The surface covered by this nanobody lay on a ChrR-like cupin domain-containing protein from Gordonia. It combined strands and loops, with aromatic and aliphatic side chains set among glycines, polar residues and acidic groups.

Target sequence: MDTSSVSTAGWDINPDGTADWVPWGEGDLARAKVLASGDDYMLVLVEARAGYRGSPHEHTSTEFSHVLSGRLRNQGIEMTSGGAYVAAIGSRHDDFEALEDATYLSVFRI

Starting nanobody: QVQLVESGGGLVQVGGSLRLSCVVSGSISEYDTMGWYRQAPGKRREMVADIYMASITNYAGSVKGRFTISRDNAKKTSYLQMNNVKPEDTGVYYCRLKKLDEYWGQGTQVTVSS

Predicted structure:
Amino acid sequence: MDTSSVSTAGWDINPDGTADWVPWGEGDLARAKVLASGDDYMLVLVEARAGYRGSPHEHTSTEFSHVLSGRLRNQGIEMTSGGAYVAAIGSRHDDFEALEDATYLSVFRI
Amino acid sequence: QVQLVESGGGLVQVGGSLRLSCVVSGSISEYDTMGWYRQAPGKRREMVADIYMASITNYAGSVKGRFTISRDNAKKTSYLQMNNVKPEDTGVYYCRLKKLDEYWGQGTQVTVSS
């Protein structure tokens, strides 16, 4: 909604993170919502239950991630709240597991 | 090595429905983006819809609410359900698979008649 003193032209603002939850990956252990997107970039919030495993794959875009809560194993390294990574185009992602219920952000391009 | 084959194009009346399919030969991952683009005569090819994993989608504003993209990874297939079609939906529809490289189908013609 417009405010009389500023323009939001060119912006797409989600002020409280409201979005539909959708399945993330196969199985029922993770869900995600797209918090914002533009130019094919996605900012996604993922909630993963303990035992969630990502399927092996190669990254088709640079991927940033930031752990908000919980504990996960990523490429043999445990990550907890505040942890982050960047994965380069062409890199393999073949060891990703939520060791506890975890919440993380991912930014990537589709 | 990777080939994409569209099907389901044809004539459809204004307000009608049509479903396009795209079958991929070769391997796919849920982490590959599948999509549909279209090109009308004299215009640039434009994005219609993309799907990442089973449920993360993006749509062109002109089709939002009328078209639905879906995918079935076991069948290596994406679908574009076109509802309430309009004359401006006429064009050649191309499926796209984005891995490290982009792969495109040969296109299927959709013609909306009044």
């Amino acid at each position: 909604m417009d405010t009389s003193s500023v323009s939001t032209a060119g912006w797409d603002i989600n002020p409280d993170g409201t979005a539909d939850w959708v399945p993330w990956g196969e199985g029922d252990l993770a869900r995600a919502k797209v918090l914002a997107s533009g130019d094919d970039y996605m900012l996604v919030l993922v909630e993963a239950r303990a035992g969630y495993r990502g399927s092996p794959h190669e990254h088709t875009s640079t991927e940033f991630s930031h752990v908000l809560s919980g504990r996960l194993r990523n490429q043999g390294i445990e990550m907890t709240s505040g942890g982050a990574y960047v994965a380069a185009i062409g890199s393999r992602h073949d060891d990703f597991e939520a060791l506890e219920d975890a919440t993380y952000l991912s930014v990537f391009r589709i | 090595q990777v080939q994409l084959v569209e099907s389901g194009g044809g004539l459809v009346q204004v307000g009608g429905s049509l479903r396009l399919s795209c079958v991929v030969s070769g391997s796919i991952s849920e982490y590959d983006t599948m999509g549909w683009y279209r090109q009308a005569p004299g215009k640039r090819r434009e994005m219609v819809a993309d799907i990442y994993m089973a449920s993360i989608t993006n749509y062109a504003g002109s089709v939002k609410g009328r078209f639905t993209i879906s995918r079935d990874n076991a069948k290596k297939t994406s679908y574009l359900q076109m509802n309430n079609v309009k004359p401006e939906d006429t064009g050649v529809y191309y499926c796209r698979l984005k891995k490290l490289d982009e792969y495109w189908g040969q296109g299927t013609q959709v013609t909306v008649s009044s």

Residues are numbered sequentially along each chain, not by an antibody scheme. At the start, the binder's CDR1 lay against target G25, S55, H57 and I110. CDR2 covered target V22, W24, G25, V34, F108 and I110, while CDR3 reached target T60 and G90.

Nothing was measured in the laboratory: all structures and outcomes were computed. Each step mutated the binder and was compared with the reference, the best design up to that point.

## Step 1: Y52L

Y52L, in CDR2, was predicted to diminish binding greatly. The tyrosine had rested against target W24, F108 and I110. Leucine kept F108 and I110 but lost W24, and new contacts from binder S55 to target P23, including a hydrogen bond to its backbone, did not compensate. A broad aromatic ring was probably needed to span this hydrophobic patch.

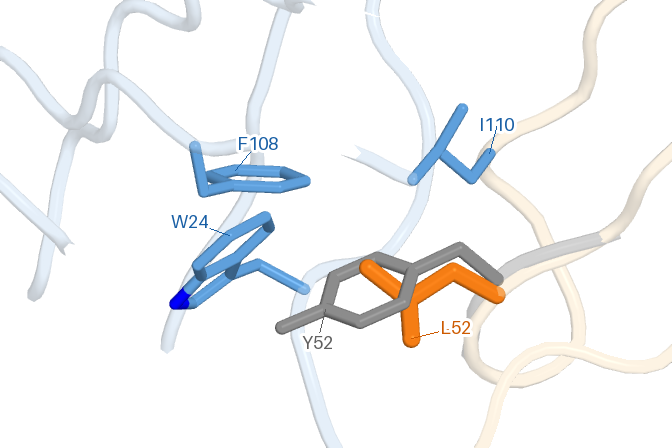
Y52L beside target W24, F108 and I110, with the old side chain in gray, the new one in orange and target residues in blue. Only one of the repeated predictions is pictured each time, with dashes for its possible hydrogen bonds; the description keeps to bonds found in a majority of the models.

## Step 2: M53I, S55W, I56A

With M53I, S55W and I56A together in CDR2, predicted binding was far weaker. In the reference, binder M53 met target W24 and G25, binder S55 met target V22, and binder I56 met target W24 and V34. The mutant could not be placed reliably. Reshaping the side chains around W24 may have spoiled the fit, but no single mutation could be blamed.

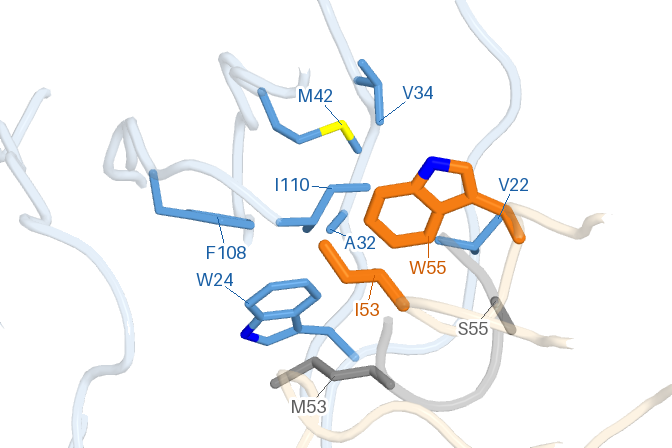
M53I and S55W, shown with target V22, W24, V34 and nearby residues.

## Step 3: S29Y

The CDR1 mutation S29Y underperformed in silico. Serine had only grazed target H57, and the larger tyrosine found no lasting partner. Binder L100 also lost its contact with target G90, suggesting that the added bulk disturbed the fit elsewhere.

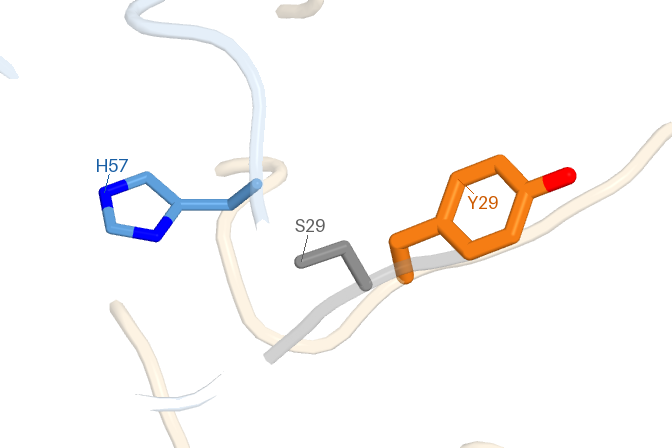
S29Y near target H57.

## Step 4: Y52I, N58M, K99L

Computed binding went down sharply when Y52I and N58M in CDR2 were combined with K99L in CDR3. No dependable complex emerged. Binder N58 had only brushed target D40, M42 and I110, and binder K99 had skimmed target T60. Given step 1, removing the ring at position 52 was the likeliest cause, although it was not isolated here.

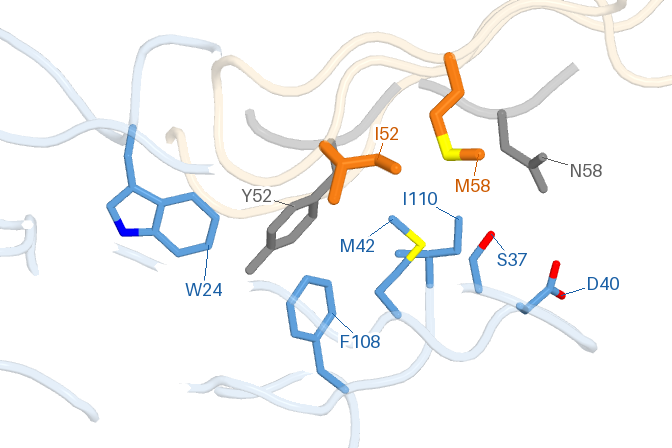
Y52I and N58M, shown with target W24, D40, M42, F108 and I110.

## Step 5: E30I

E30I, in CDR1, was predicted to boost binding. The glutamate had touched target G25 and hydrogen-bonded to target S55, but its negative charge sat close to target E26. Isoleucine gave up the hydrogen bond and settled against both G25 and E26. Relief of charge repulsion, together with nonpolar packing, probably outweighed that loss. Elsewhere, binder I56 gained target M42 and binder S55 drew back from target V22. This design became the reference.

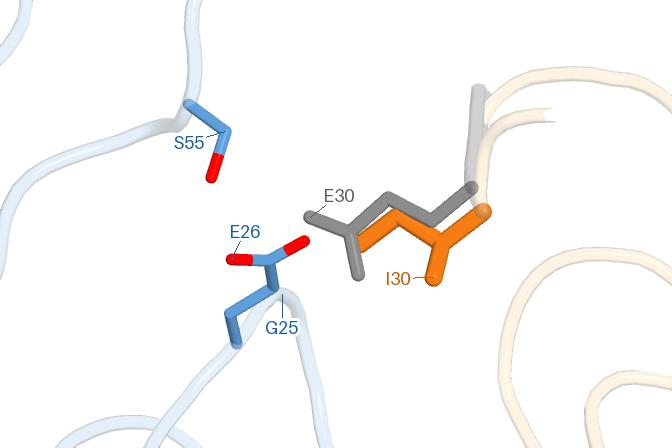
E30I with target G25, E26 and S55.

## Step 6: Y31D, Y52P, N58L

The combination of Y31D in CDR1 with Y52P and N58L in CDR2 was computed to be highly unfavorable. Binder Y31 had lain against target S55 and H57 and hydrogen-bonded to the S55 backbone. Binder N58, in this reference, hydrogen-bonded to target D40 and touched target M42. Both were replaced along with the ring at position 52, and the mutant's placement was too uncertain to separate the effects.

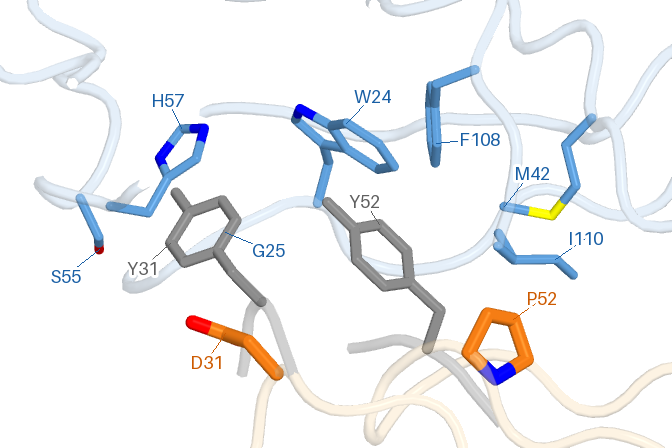
Y31D and Y52P, shown with target W24, S55, H57, F108 and I110.

## Step 7: Y52K

Y52K alone made predicted binding much weaker. The model no longer settled on a trustworthy arrangement. Lysine put a flexible, charged chain where a flat ring had covered target W24, F108 and I110, a patch likely to accommodate charge poorly. Neither an aliphatic nor a basic side chain had stood in for this tyrosine.

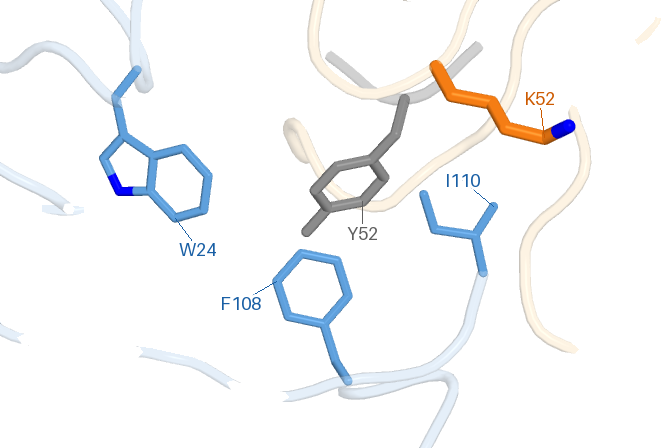
Y52K with target W24, F108 and I110.

## Step 8: Y31T, T33L, M53W

A design carrying Y31T and T33L in CDR1 and M53W in CDR2 underperformed by a wide margin in silico. It shortened the side chain facing target S55 and H57, enlarged the one against target I110, and put a rigid indole in place of the methionine beside target W24 and G25. Without a reliable model of the complex, the contributions remained unresolved.

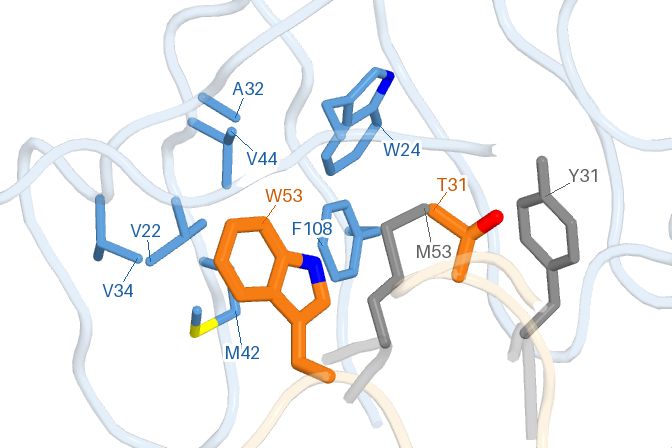
M53W and Y31T, shown with target W24, V34, F108 and nearby residues.

## Step 9: Y31M

Y31M was computed to be strongly unfavorable. Methionine still reached target H57, but lost both the packing against target S55 and the hydrogen bond to its backbone. Nonpolar contact with the histidine was apparently insufficient. Tyrosine offers a flat ring and a hydroxyl group, which probably suited this partly polar site.

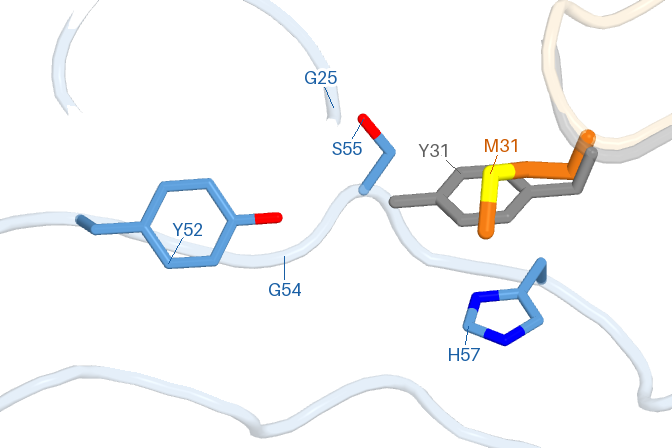
Y31M with target G54, S55 and H57.

## Step 10: Y31E

Computed binding went down with Y31E. Like methionine, glutamate kept target H57 and lost the interactions with target S55, again pointing to their importance. Binder L100 gained target E58, while binder N58 lost target M42. The penalty was smaller than for methionine, a difference the contacts did not clearly explain.

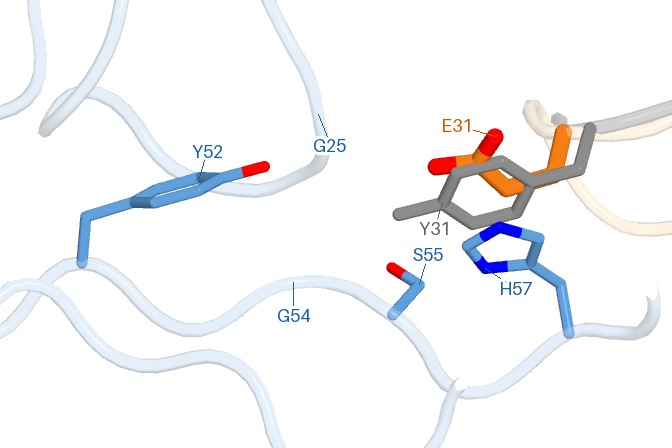
Y31E with target G54, S55 and H57.

## Step 11: D50F, L100Y

Together, D50F in CDR2 and L100Y in CDR3 were predicted to diminish binding severely. Phenylalanine removed a negative charge near target D40 and lay against D40 and I110. Tyrosine pressed against target I89 and G90, which leucine had only skimmed, while binder I56 lost target M42. The added contacts did not account for the result, although one or both rings may have been too bulky.

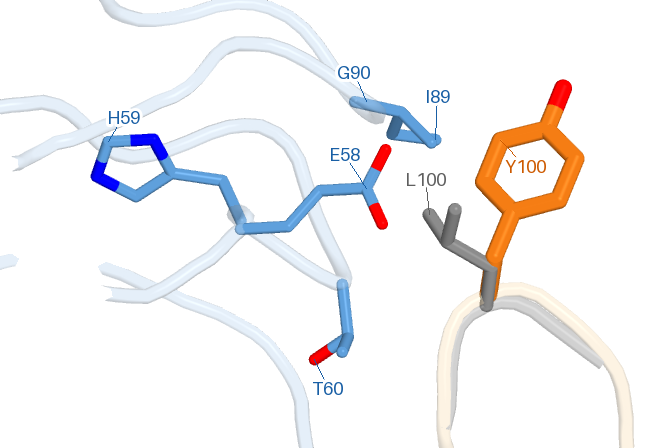
L100Y with target E58, H59, T60, I89 and G90.

## Step 12: M53G, N58R

Predicted binding was weaker for the CDR2 pair M53G and N58R. Arginine replaced the hydrogen bond to target D40 with a salt bridge and touched target M42 and I110. Binder D50 no longer lay close to D40, and binder S55 regained target V22. Glycine, however, gave up methionine's contacts with target W24 and G25, a loss that plausibly outweighed the improved charge pairing.

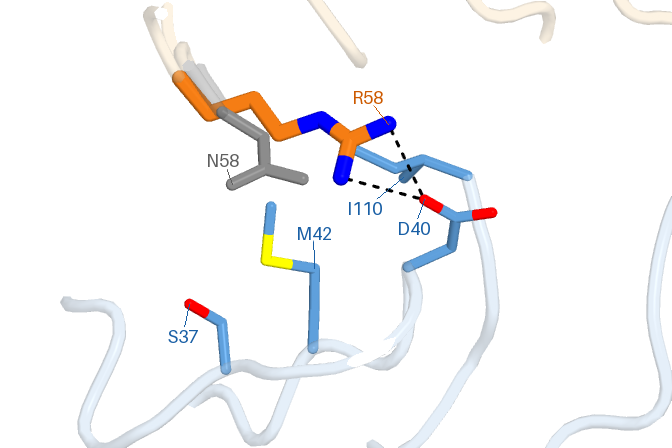
N58R with target S37, D40, M42 and I110.

## Step 13: M53D

On its own, M53D sent computed binding steeply down. Aspartate hydrogen-bonded to the backbone of target G25, and binder S55 touched target V22, but methionine's packing against target W24 and G25 disappeared. A short, charged group was apparently a poor exchange for a long nonpolar chain beside the tryptophan.

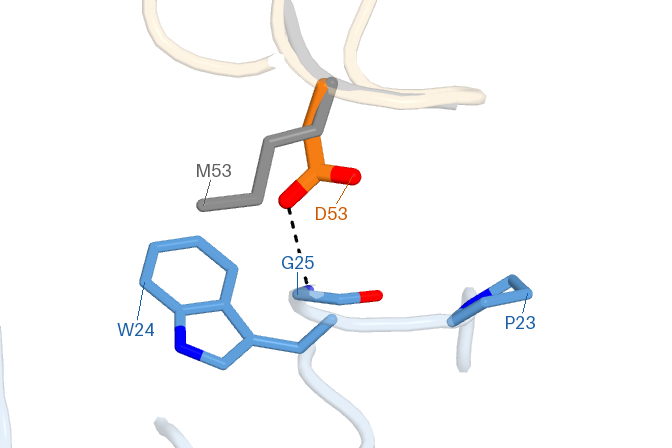
M53D with target P23, W24 and G25.

## Step 14: D50G, S55K, E102D

The design combining D50G and S55K in CDR2 with E102D in CDR3 outperformed the reference in silico. Glycine removed the like-charge pairing with target D40 without adding bulk and only grazed target I110. Lysine lay against target V22, which serine had merely brushed. Position 102 had no persistent target contact before or after.

Binder I56 exchanged target M42 for V22, and binder K98 gained packing against target T60 and a hydrogen bond to the backbone of target R109. Reduced repulsion and better packing could both have helped, but none of the mutations was isolated. All three were carried forward in the new reference.

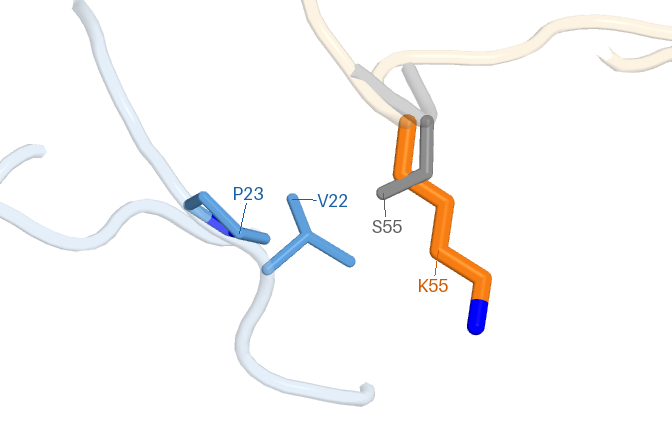
S55K with target V22 and P23.

## Step 15: Y31L, A54V, I56M

Y31L in CDR1, with A54V and I56M in CDR2, was computed to be very unfavorable. Leucine kept target H57 but lost target S55, as the single mutations at position 31 had. Valine lost alanine's contact with target P23. Methionine retained target W24 and V34 and traded V22 for M42 and V44. The hydrogen bonds from binder N58 to target D40 and from binder K98 to target R109 also vanished. Losing the tyrosine might have sufficed, so the other mutations could not be judged.

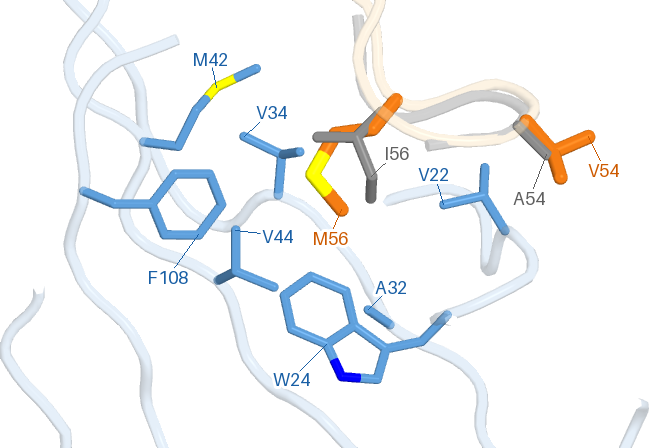
I56M and A54V, shown with target V22, W24, V34, M42 and V44.

## Step 16: M53G

With M53G alone, predicted binding was far weaker. Contact with target W24 and G25 was lost, binder A54 left target P23, and binder N58 lost its hydrogen bond to target D40. This supported the view that the methionine's packing mattered. The milder decline in step 12 hinted that N58R had compensated in part, but the references differed.

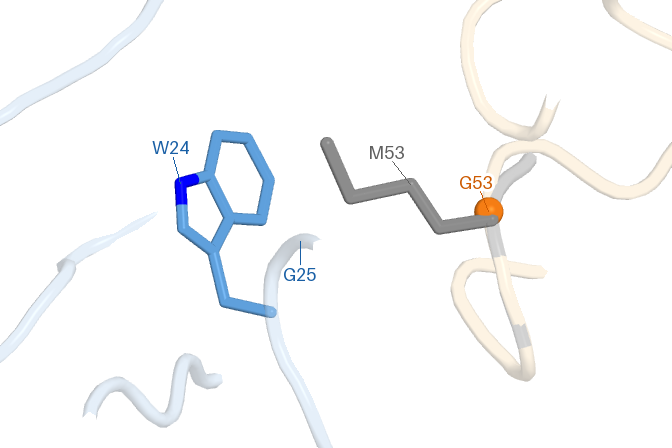
M53G with target W24 and G25.

## Step 17: D32E, D101T

Computed binding went up with D32E in CDR1 and D101T in CDR3. The longer glutamate just reached target T60, whereas aspartate had made no regular contact. Position 101 had no stable target partner in either form. Binder K55 gained target P23 as binder A54 lost it, and the hydrogen bond from binder N58 to target D40 disappeared. These small shifts did not explain the gain. Both mutations passed into the new reference.

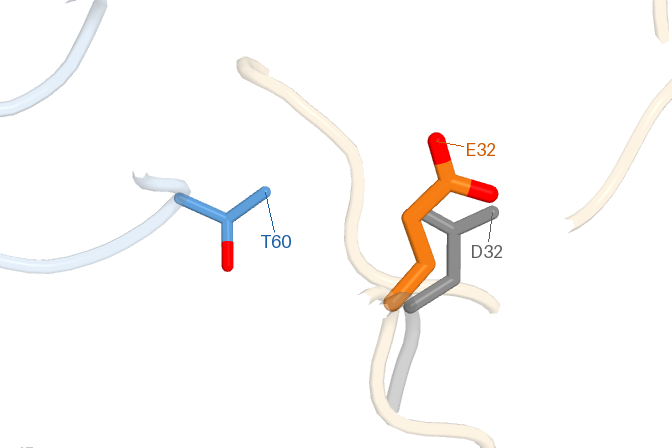
D32E near target T60.

## Step 18: I30D, K55S

I30D in CDR1, paired with K55S in CDR2, underperformed in silico. Aspartate lost isoleucine's contacts with target G25 and E26 and returned an acidic group to that loop's neighborhood. Serine kept target V22 but lost P23, and binder I56 lost target V22. The result agreed with the preference seen in step 5, although either mutation could have contributed.

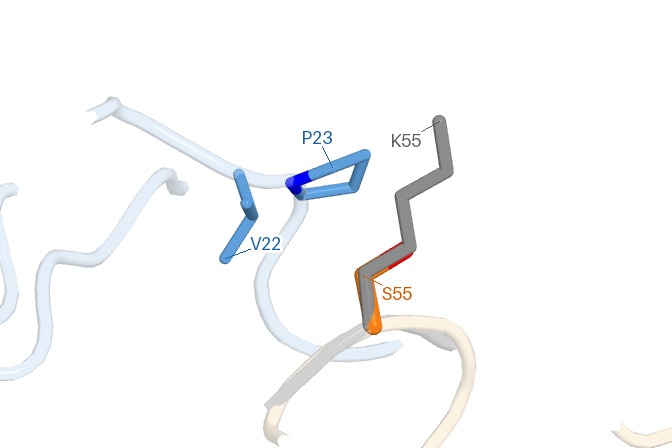
K55S with target V22 and P23.

## What the predictions favor

The best design came from step 17 and carried E30I, D32E, D50G, S55K, D101T and E102D. Its interface was modelled with confidence, and its predicted binding was far stronger than that of the starting nanobody.

Final nanobody: QVQLVESGGGLVQVGGSLRLSCVVSGSISIYETMGWYRQAPGKRREMVAGIYMAKITNYAGSVKGRFTISRDNAKKTSYLQMNNVKPEDTGVYYCRLKKLTDYWGQGTQVTVSS

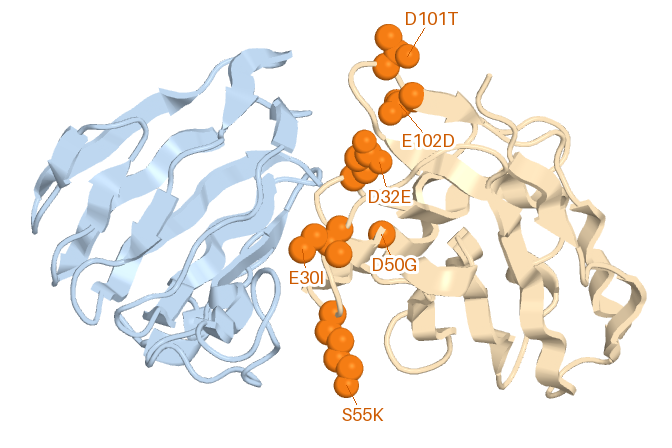
The final complex, with the target in pale blue, the binder in pale orange and side chains that differ from the start as orange spheres.

The predictions most clearly favored keeping three binder side chains. Y52 supplied an aromatic ring across target W24, F108 and I110. M53 laid a long nonpolar chain against target W24 and G25. Y31 met target S55 and H57 and hydrogen-bonded to the S55 backbone. Every design that replaced one of them underperformed in silico.

Beside target G25 and E26, the predictions favored nonpolar isoleucine at binder position 30. With less direct evidence, they also favored a small, uncharged residue at position 50 near target D40, and lysine at position 55 along target V22 and P23.

The remaining contacts were not tested individually. Binder I56 covered target V22, W24 and V34, binder T33 touched target I110, and binder N58 touched target M42 and I110. In CDR3, K98 rested against target T60, while R96 and K98 hydrogen-bonded to the backbones of target I110 and R109, respectively.

The predictions argued against acidic side chains facing target E26 and probably D40, against extra bulk at binder position 29, and against trading the packing around target W24 for a hydrogen bond or a charge.